# Minibinder mutations against a putative Congregibacter acyltransferase

The starting design is an 83-residue helical minibinder that rests its first and third helices on a putative acyltransferase from Congregibacter, possibly a single domain of that protein. All structures and binding effects here are computed, not measured.

Target sequence: MFDDRCEDRCEDRCEDNGWSCQPFSALSGNDVYDMLQLRSAIFVVEQDCVYLDPDGMDSAGWHHAYRENGRLLAYQRCLPPGTPYEHESSIGRIIVDASQRGKQLGRDLVQRGIDFNLSTWPDSPILIGAQAQLQRFYESLGFTVCSEPYLEDGIKHIHMRHPASR

Starting design: NPSQELIAEAEEQLERFRDAFAEGKADFEEAGLTRKILAEMMERLAEEAEEADEEDAAALEELYEDDRSMRLAYIQFYGNNSQ

The two are predicted to dock like this:
Amino acid sequence: MFDDRCEDRCEDRCEDNGWSCQPFSALSGNDVYDMLQLRSAIFVVEQDCVYLDPDGMDSAGWHHAYRENGRLLAYQRCLPPGTPYEHESSIGRIIVDASQRGKQLGRDLVQRGIDFNLSTWPDSPILIGAQAQLQRFYESLGFTVCSEPYLEDGIKHIHMRHPASR
Amino acid sequence: NPSQELIAEAEEQLERFRDAFAEGKADFEEAGLTRKILAEMMERLAEEAEEADEEDAAALEELYEDDRSMRLAYIQFYGNNSQ
């Protein structure tokens, strides 16, 4: 039976036009399977990159998803300050399904993630390890470069920071 | 040695892809076309690389890294239709 207290705080678990952002503990087994299946399909199989995608941080994360008719079409992982960055929140594992081409869903997804992090941890900036080739994309969303280039898995990366809301 | 003109053209296609991606335009077909053109150029450059000197080899290595990075970014944000 539905708890009346849940109705007063219907935000992290409610669908919002197909969008949800839930802590790991709130995900069903099927939700976890769906997200790991999508991440494995893109980051390991499609990108042809051998690495262990579940990196131990998922249990601390908020899993931001867009679904239509039960189908997971966009995903990202929002991490709180302290995981892994001591003072910054983070966003990663950004995926948009091919069926969503031409809809700018990737920009919308990341903007929604920024909004979530800043509202949830308003005193913390957002720090990401961005592929250097996407520098202009992240700059258009309010990030600025804050490191020299470095290599991760043979791909040039830069750290980029979005200011805190406060 | 690899053609300096072809290297410059490949670098131009990489820049066009970066701009298209950053603008977030609905014209993903143009971004996909740019990536296809770049892939063809990289294949031609790979054939020329066997004759490259050390300076040209370093430039080609950076192009290969950038091209790979772009392919990964494209797959991540636009998916792969190779099924």
């Amino acid at each position: 039976m539905f708890d009346d207290r849940c109705e007063d705080r219907c935000e992290d678990r409610c669908e919002d036009n197909g969008w949800s952002c839930q802590p790991f503990s709130a995900l069903s087994g099927n939700d976890v399977y769906d997200m790991l299946q999508l991440r494995s399909a893109i980051f390991v199989v499609e990108q042809d990159c051998v690495y262990l995608d579940p990196d131990g941080m998922d249990s601390a994360g908020w899993h931001h998803a867009y679904r239509e008719n039960g189908r997971l079409l966009a995903y990202q992982r929002c991490l709180p300050p302290g995981t892994p960055y001591e003072h910054e929140s983070s966003i990663g594992r950004i995926i948009v399904d091919a069926s969503q081409r031409g809809k700018q869903l990737g920009r919308d997804l990341v903007q929604r993630g920024i909004d979530f992090n800043l509202s949830t941890w308003p005193d913390s900036p957002i720090l990401i390890g961005a592929q250097a080739q996407l520098q202009r994309f992240y700059e258009s969303l309010g990030f600025t470069v804050c490191s020299e280039p470095y290599l991760e898995d043979g791909i040039k990366h830069i750290h980029m920071r979005h200011p805190a809301s406060r | 040695n690899p053609s300096q003109e072809l290297i410059a053209e490949a670098e131009e296609q990489l820049e066009r892809f970066r701009d298209a991606f950053a603008e977030g335009k609905a014209d993903f077909e143009e971004a996909g076309l740019t990536r296809k053109i770049l892939a063809e150029m990289m294949e031609r450059l790979a054939e020329e690389a066997e004759e490259a000197d050390e300076e040209d080899a370093a430039a080609l290595e950076e192009l290969y890294e950038d091209d790979r990075s772009m392919r990964l970014a494209y797959i991540q944000f636009y998916g792969n239709n190779s099924q």

Residues belong to the binder unless marked as the target's. On helix 1, Glu15 and Asp19 form salt bridges with target Arg136, while Phe21 packs against target Leu134 and Phe137. Helix 3 runs from Arg68, beside target Asp153 and Ile155, to Gln76 and Phe77, which meet target Ile94. Each trial modifies the parent, meaning the best design so far.

## Trial 1: p.Ala22Gln/p.Ala26Thr/p.Ile75Tyr

With p.Ala22Gln/p.Ala26Thr/p.Ile75Tyr, predicted association is disfavored relative to the parent. Ala22 lies against target Arg136 and Phe137, loop residue Ala26 grazes target Gln104, and Ile75 packs on target Ile42, Glu46 and Gln47. The variant has no reliable pose. Tyrosine may be too bulky at 75, but no mutation is isolated.

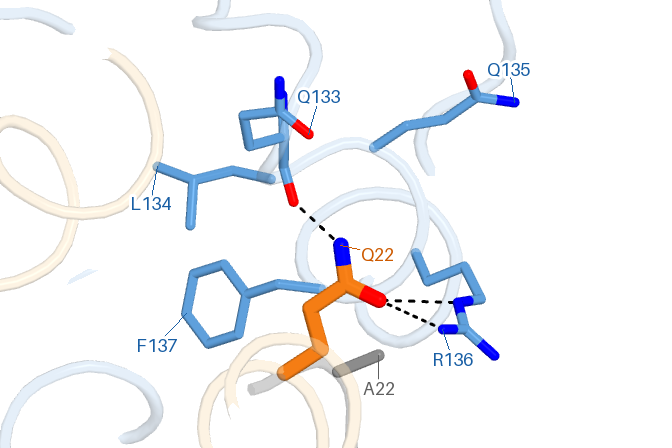
p.Ala22Gln near target Arg136 and Phe137, with the old side chain gray, the new one orange and target residues blue. Only one of the repeated predictions is pictured each time, with dashes for its possible hydrogen bonds; the text follows the consensus of the predictions, so the two can differ.

## Trial 2: p.Arg68His/p.Ala73Val/p.Phe77Trp

Relative to the parent, p.Arg68His/p.Ala73Val/p.Phe77Trp makes a far poorer predicted binder. Arg68 hydrogen-bonds to the backbone of target Asp153, Ala73 touches target Leu134, and Phe77 sits against target Ile94, Gly106 and Phe137. The variant cannot be placed confidently. Histidine may fall short of the loop, and the larger side chains may crowd the hydrophobic patch.

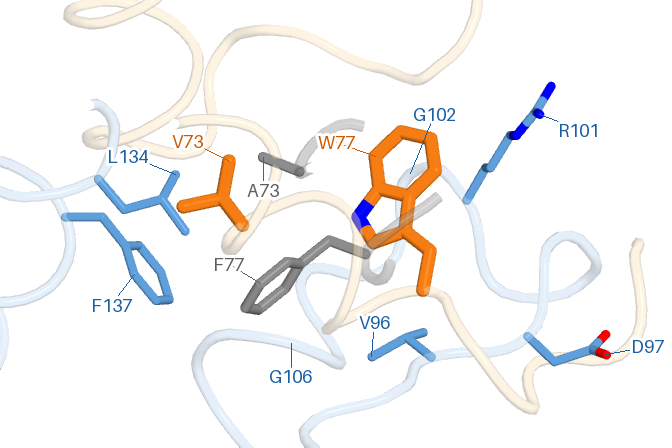
p.Phe77Trp and p.Ala73Val, laid onto the parent's pose, near target Gly106, Leu134 and Phe137.

## Trial 3: p.Ala26Val/p.Arg68Glu/p.Asn80Gln

Modelled together, p.Ala26Val/p.Arg68Glu/p.Asn80Gln hurt binding and leave the pose uncertain. Glu68 reverses the charge near target Asp153, and Gln80 lengthens a loop side chain that hydrogen-bonds to target Glu46. Either could matter, while Ala26 has little contact to lose.

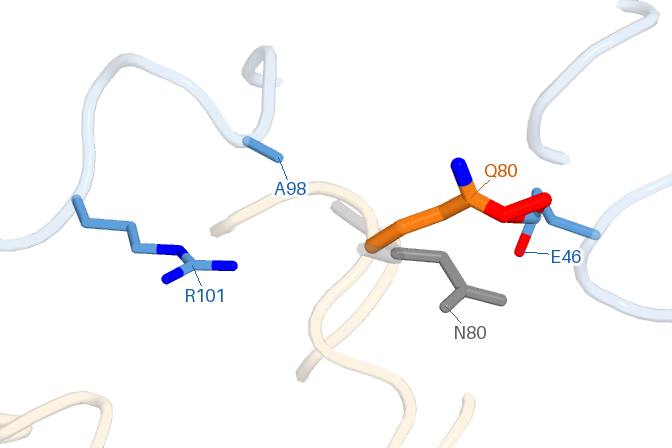
p.Asn80Gln near target Glu46, Ala98 and Arg101.

## Trial 4: p.Ala22Met/p.Lys36Glu/p.Glu65Gln

The binder with p.Ala22Met/p.Lys36Glu/p.Glu65Gln is predicted to outbind the parent and replaces it. Met22 keeps alanine's partners, target Arg136 and Phe137, and its longer nonpolar side chain plausibly covers them better. Position 36 on helix 2 makes no steady contact either way. Gln65 now brushes target Asp153, Gly154 and Ile155, where shedding a negative charge may help.

Elsewhere, Glu29, Arg35 and Arg68 gain salt bridges with target Arg101, Glu46 and Asp153 respectively, while Phe28 leaves target Gly102. The credit belongs to the combination.

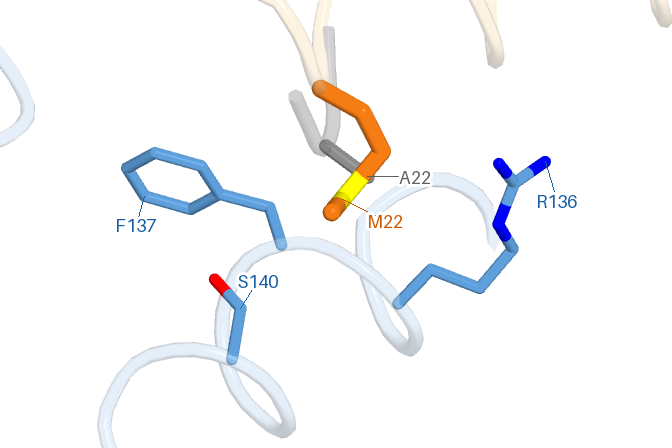
p.Ala22Met near target Arg136, Phe137 and Ser140.

## Trial 5: p.Glu15Tyr/p.Phe21Leu/p.Ile75Val

For p.Glu15Tyr/p.Phe21Leu/p.Ile75Val, we'd expect much weaker binding than the parent's. Tyr15 lacks the charge that pairs with target Arg136, Leu21 removes the ring on target Leu134 and Phe137, and Val75 offers less surface to target Ile42. With no dependable pose, these possible losses cannot be separated.

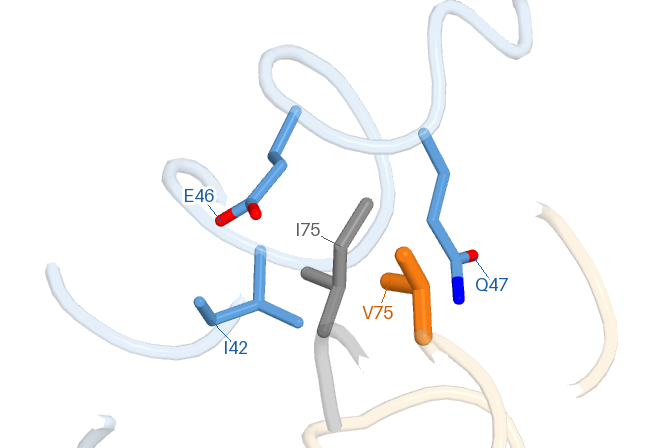
p.Ile75Val near target Ile42, Glu46 and Gln47.

## Trial 6: p.Glu62Asp/p.Arg71Asp/p.Tyr78Ala

p.Glu62Asp/p.Arg71Asp/p.Tyr78Ala leaves the predicted hold far looser than the parent's, with no settled pose. All three lie on helix 3. Asp62 shortens the salt-bridge partner of target Lys156, Asp71 puts an acid near target Glu46, and Ala78 removes the ring that rests on target Arg101. Each could contribute.

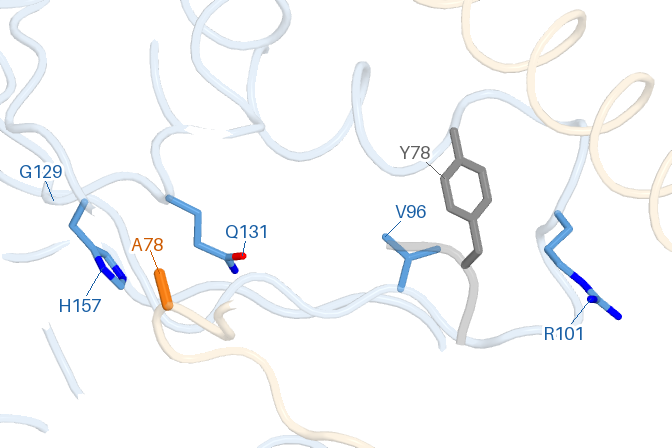
p.Tyr78Ala, laid onto the parent's pose, near target Val96 and Arg101.

## Trial 7: p.Ser69Asp

For p.Ser69Asp, computed association is less favorable than the parent's. Asp69 still packs on target Ile155 but loses serine's hydrogen bond to target Gln131. Neighboring Arg68 also lets go of target Asp153 and Ile155, bonding instead to the backbone of target Gly154. New contacts from Asp66 to target Lys156 and from Phe77 to target Leu134 apparently do not compensate. A small neutral hydroxyl seems to suit this spot better than a carboxylate.

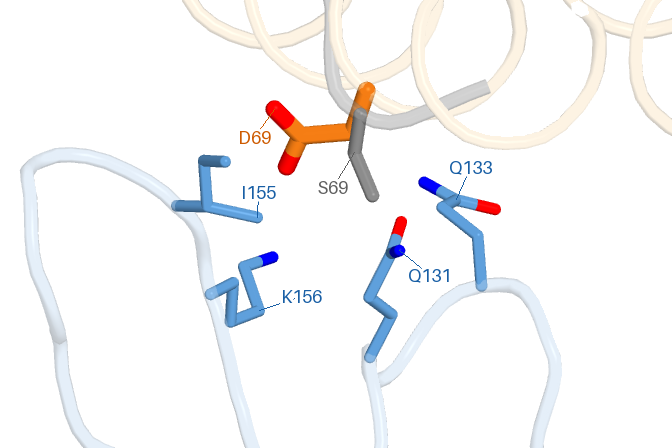
p.Ser69Asp near target Gln131, Ile155 and Lys156.

## Trial 8: p.Phe21Val/p.Gln65Ile/p.Tyr74Asp

Compared with the parent, p.Phe21Val/p.Gln65Ile/p.Tyr74Asp gives a much poorer binder in the model, without a trustworthy pose. Gln65 and Tyr74 only skim the target, the latter at its Arg101. Losing the Phe21 ring from target Leu134 and Phe137 is therefore the most obvious suspect, though it is not isolated here.

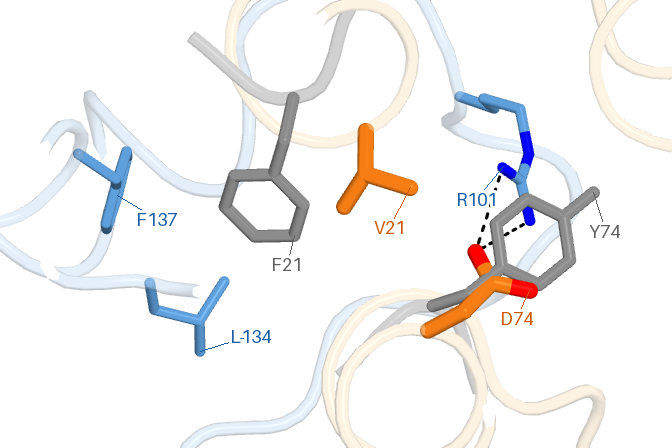
p.Phe21Val and p.Tyr74Asp near target Arg101, Leu134 and Phe137.

## Trial 9: p.Arg68Glu

Evaluated alone, p.Arg68Glu greatly hurts predicted binding. The parent's arginine reaches both the backbone and the carboxylate of target Asp153 and lies along target Ile155. The variant cannot be positioned reliably. Glutamate cannot donate that hydrogen bond and probably repels the aspartate, which may also help explain trial 3.

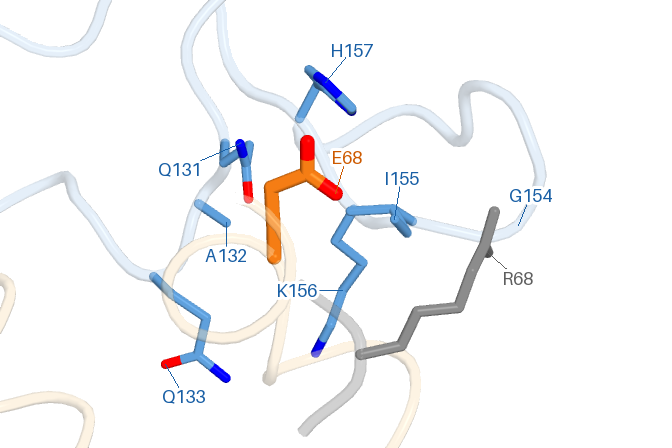
p.Arg68Glu, laid onto the parent's pose, near target Gly154, Ile155 and Lys156.

## Trial 10: p.Ile37Ser

The binder with p.Ile37Ser outbinds the parent in the prediction and is carried forward. Neither isoleucine nor serine at this helix 2 position touches the target steadily, so the contacts do not explain the gain.

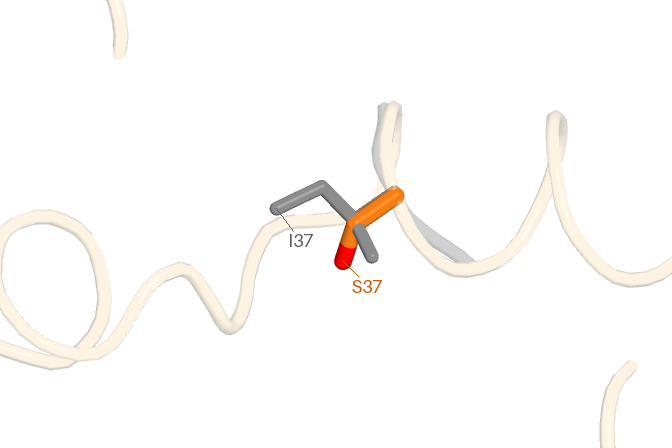
p.Ile37Ser, with no target residue close enough to draw.

## Trial 11: p.Ala73Pro/p.Gln76Met/p.Phe77Leu

We'd expect p.Ala73Pro/p.Gln76Met/p.Phe77Leu to bind far more weakly than the parent. No credible pose emerges. Proline may distort helix 3 beside target Leu134, Met76 lacks the amide that bonds to the backbone of target Ile94, and Leu77 offers less surface to target Ile94 and Phe137.

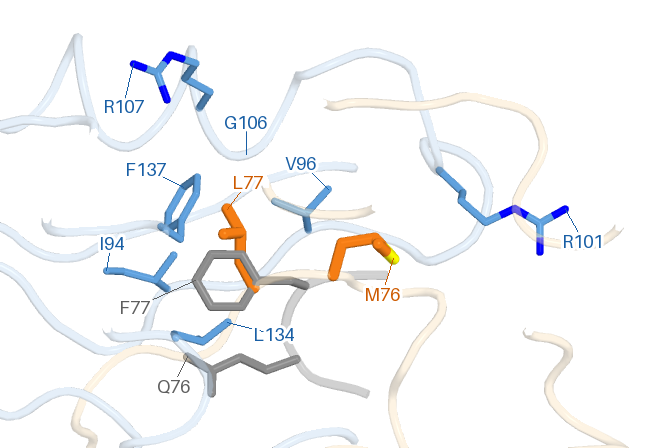
p.Phe77Leu and p.Gln76Met near target Ile94, Val96 and Phe137.

## Trial 12: p.Phe77Lys

p.Phe77Lys leaves the modelled grip much looser than the parent's and the placement unresolved. Phenylalanine packs against target Ile94 and Phe137, a nonpolar site where burying lysine's charge is probably costly. Tryptophan and leucine also appear in far weaker variants, though only alongside other mutations.

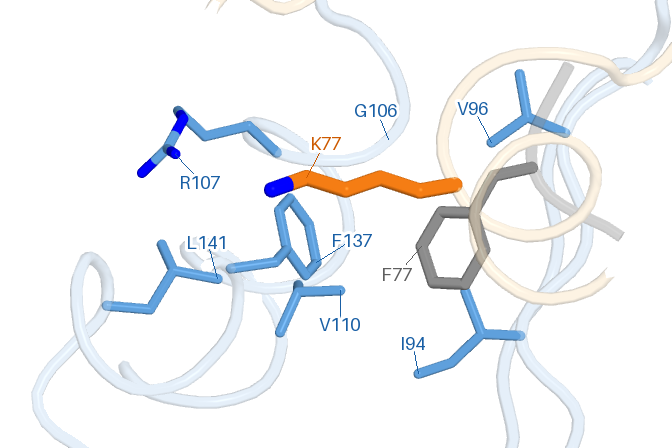
p.Phe77Lys, laid onto the parent's pose, near target Ile94, Val110 and Phe137.

## Trial 13: p.Asn81Ile

With p.Asn81Ile, predicted association is about on par with the parent, which is retained. This tail residue trades a glancing contact with target Ala98 for equally light ones with target Ile42, Glu46 and Asp97, and Asp66 loses a backbone hydrogen bond to target Gln133. Position 81 seems too peripheral to reward a hydrophobic side chain.

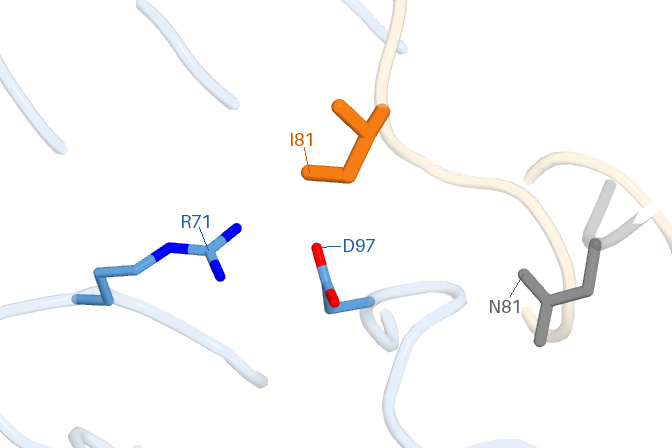
p.Asn81Ile near target Arg71 and Asp97, with the parent laid onto the new pose.

## Trial 14: p.Asn1Ser/p.Glu11Lys/p.Leu33Val

Relative to the parent, p.Asn1Ser/p.Glu11Lys/p.Leu33Val makes a better predicted binder, which becomes the new parent. The positions lie at the N-terminus, in helix 1 and in a loop, and none makes steady target contact before or after. An effect on the binder's own fold or charge is possible, but the interface offers no explanation.

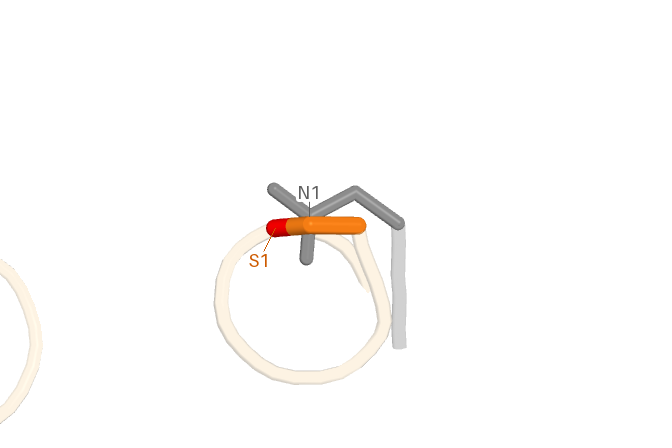
p.Asn1Ser, with no target residue near enough to show.

## Trial 15: p.Phe21Asn

In the model, p.Phe21Asn hurts binding severely. Asn21 still touches target Phe137 but no longer reaches target Leu134, and Ser69 slips off target Ile155. Phe17 and Phe77 gain packing on target Gln133 and Gly106 respectively, without rescuing the design. The patch appears to need a large nonpolar ring, consistent with the leucine and valine variants.

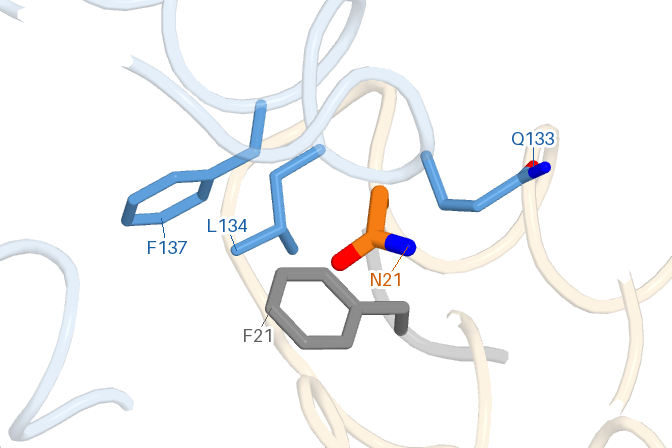
p.Phe21Asn near target Gln133, Leu134 and Phe137.

## Trial 16: p.Gln76Met

The binder with p.Gln76Met is predicted to underperform the parent by a wide margin, and its pose is uncertain. Gln76 packs on target Phe43 and Ile94, bonds its side chain to the backbone of target Ile94, and pairs its own backbone with that of target Val96. Methionine is similar in size but lacks the amide, suggesting that the side-chain hydrogen bond is what matters.

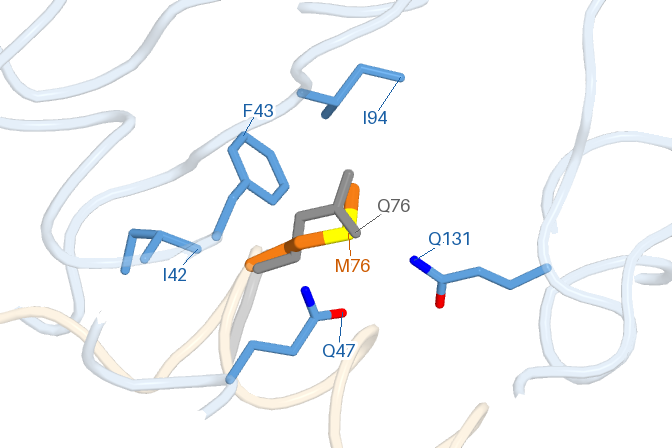
p.Gln76Met near target Phe43, Gln47 and Ile94.

## Trial 17: p.Asp19Trp/p.Glu23Leu/p.Gln76Tyr

For p.Asp19Trp/p.Glu23Leu/p.Gln76Tyr, expected binding is much weaker than the parent's, with no convincing pose. Trp19 cannot form the salt bridge with target Arg136, and Tyr76 swaps the amide at target Ile94 for a bulky ring. Glu23 bonds to target Gln104 through its backbone, which leucine could in principle preserve. The individual costs are unknown.

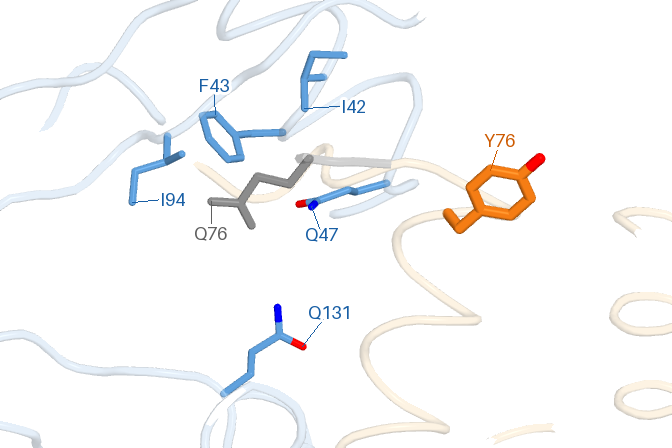
p.Gln76Tyr, laid onto the parent's pose, near target Phe43, Gln47 and Ile94.

## Trial 18: p.Phe21Gln/p.Met70Leu/p.Ala73Glu

p.Phe21Gln/p.Met70Leu/p.Ala73Glu greatly loosens the predicted hold relative to the parent and leaves the binder's position in doubt. Gln21 and Glu73 both bring polar groups to target Leu134, probably a poor match, while Leu70 reshapes the side chain lying on target Gln133.

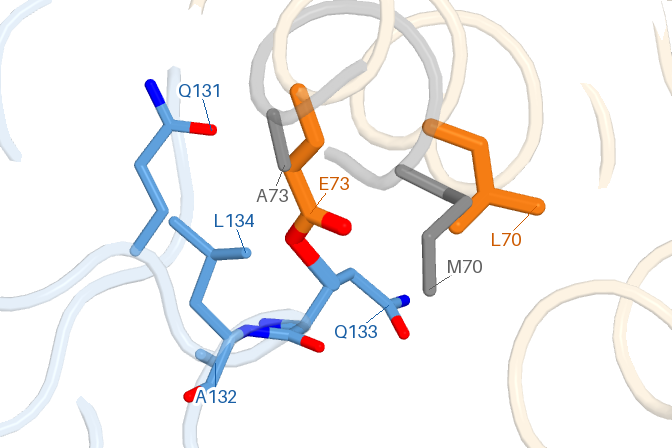
p.Ala73Glu and p.Met70Leu near target Gln131, Gln133 and Leu134.

## The final design and what the target wants

The best design comes from trial 14 and carries p.Asn1Ser/p.Glu11Lys/p.Ala22Met/p.Leu33Val/p.Lys36Glu/p.Ile37Ser/p.Glu65Gln. It is predicted to bind far better than the starting design, with a confidently modelled interface.

Final design: SPSQELIAEAKEQLERFRDAFMEGKADFEEAGVTRESLAEMMERLAEEAEEADEEDAAALEELYQDDRSMRLAYIQFYGNNSQ

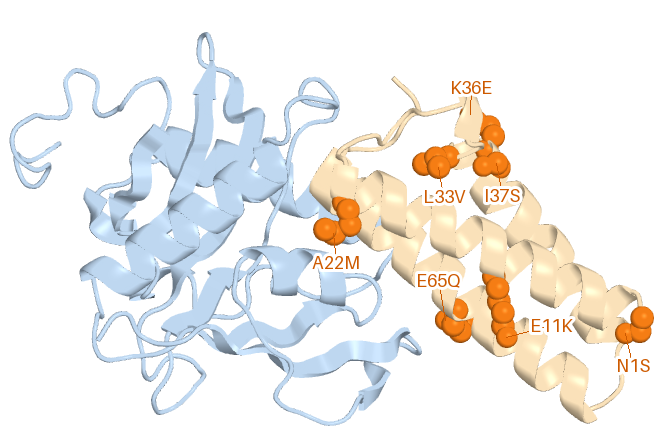
The final complex, with the target pale blue, the binder pale orange and side chains that differ from the start as orange spheres.

The predictions favor phenylalanine at 21 and 77, covering the hydrophobic patch of target Ile94, Leu134 and Phe137. They also favor specific polar partners along helix 3: the Gln76 amide for the backbone of target Ile94, the long cationic Arg68 for target Asp153, and the small Ser69 hydroxyl for target Gln131. Single mutations support each of these positions.

Evidence from combined mutations is weaker, but points to methionine at 22 against target Arg136 and Phe137, acids at 15 and 19 for target Arg136, a small Ala73 beside target Leu134, and Ile75 against target Ile42.

The predictions disfavor polar or charged side chains on the hydrophobic patch, acids at 68 or 69, and loss of the amide at 76. Every predicted gain leaves these anchors in place and changes only position 22 or residues with little or no target contact.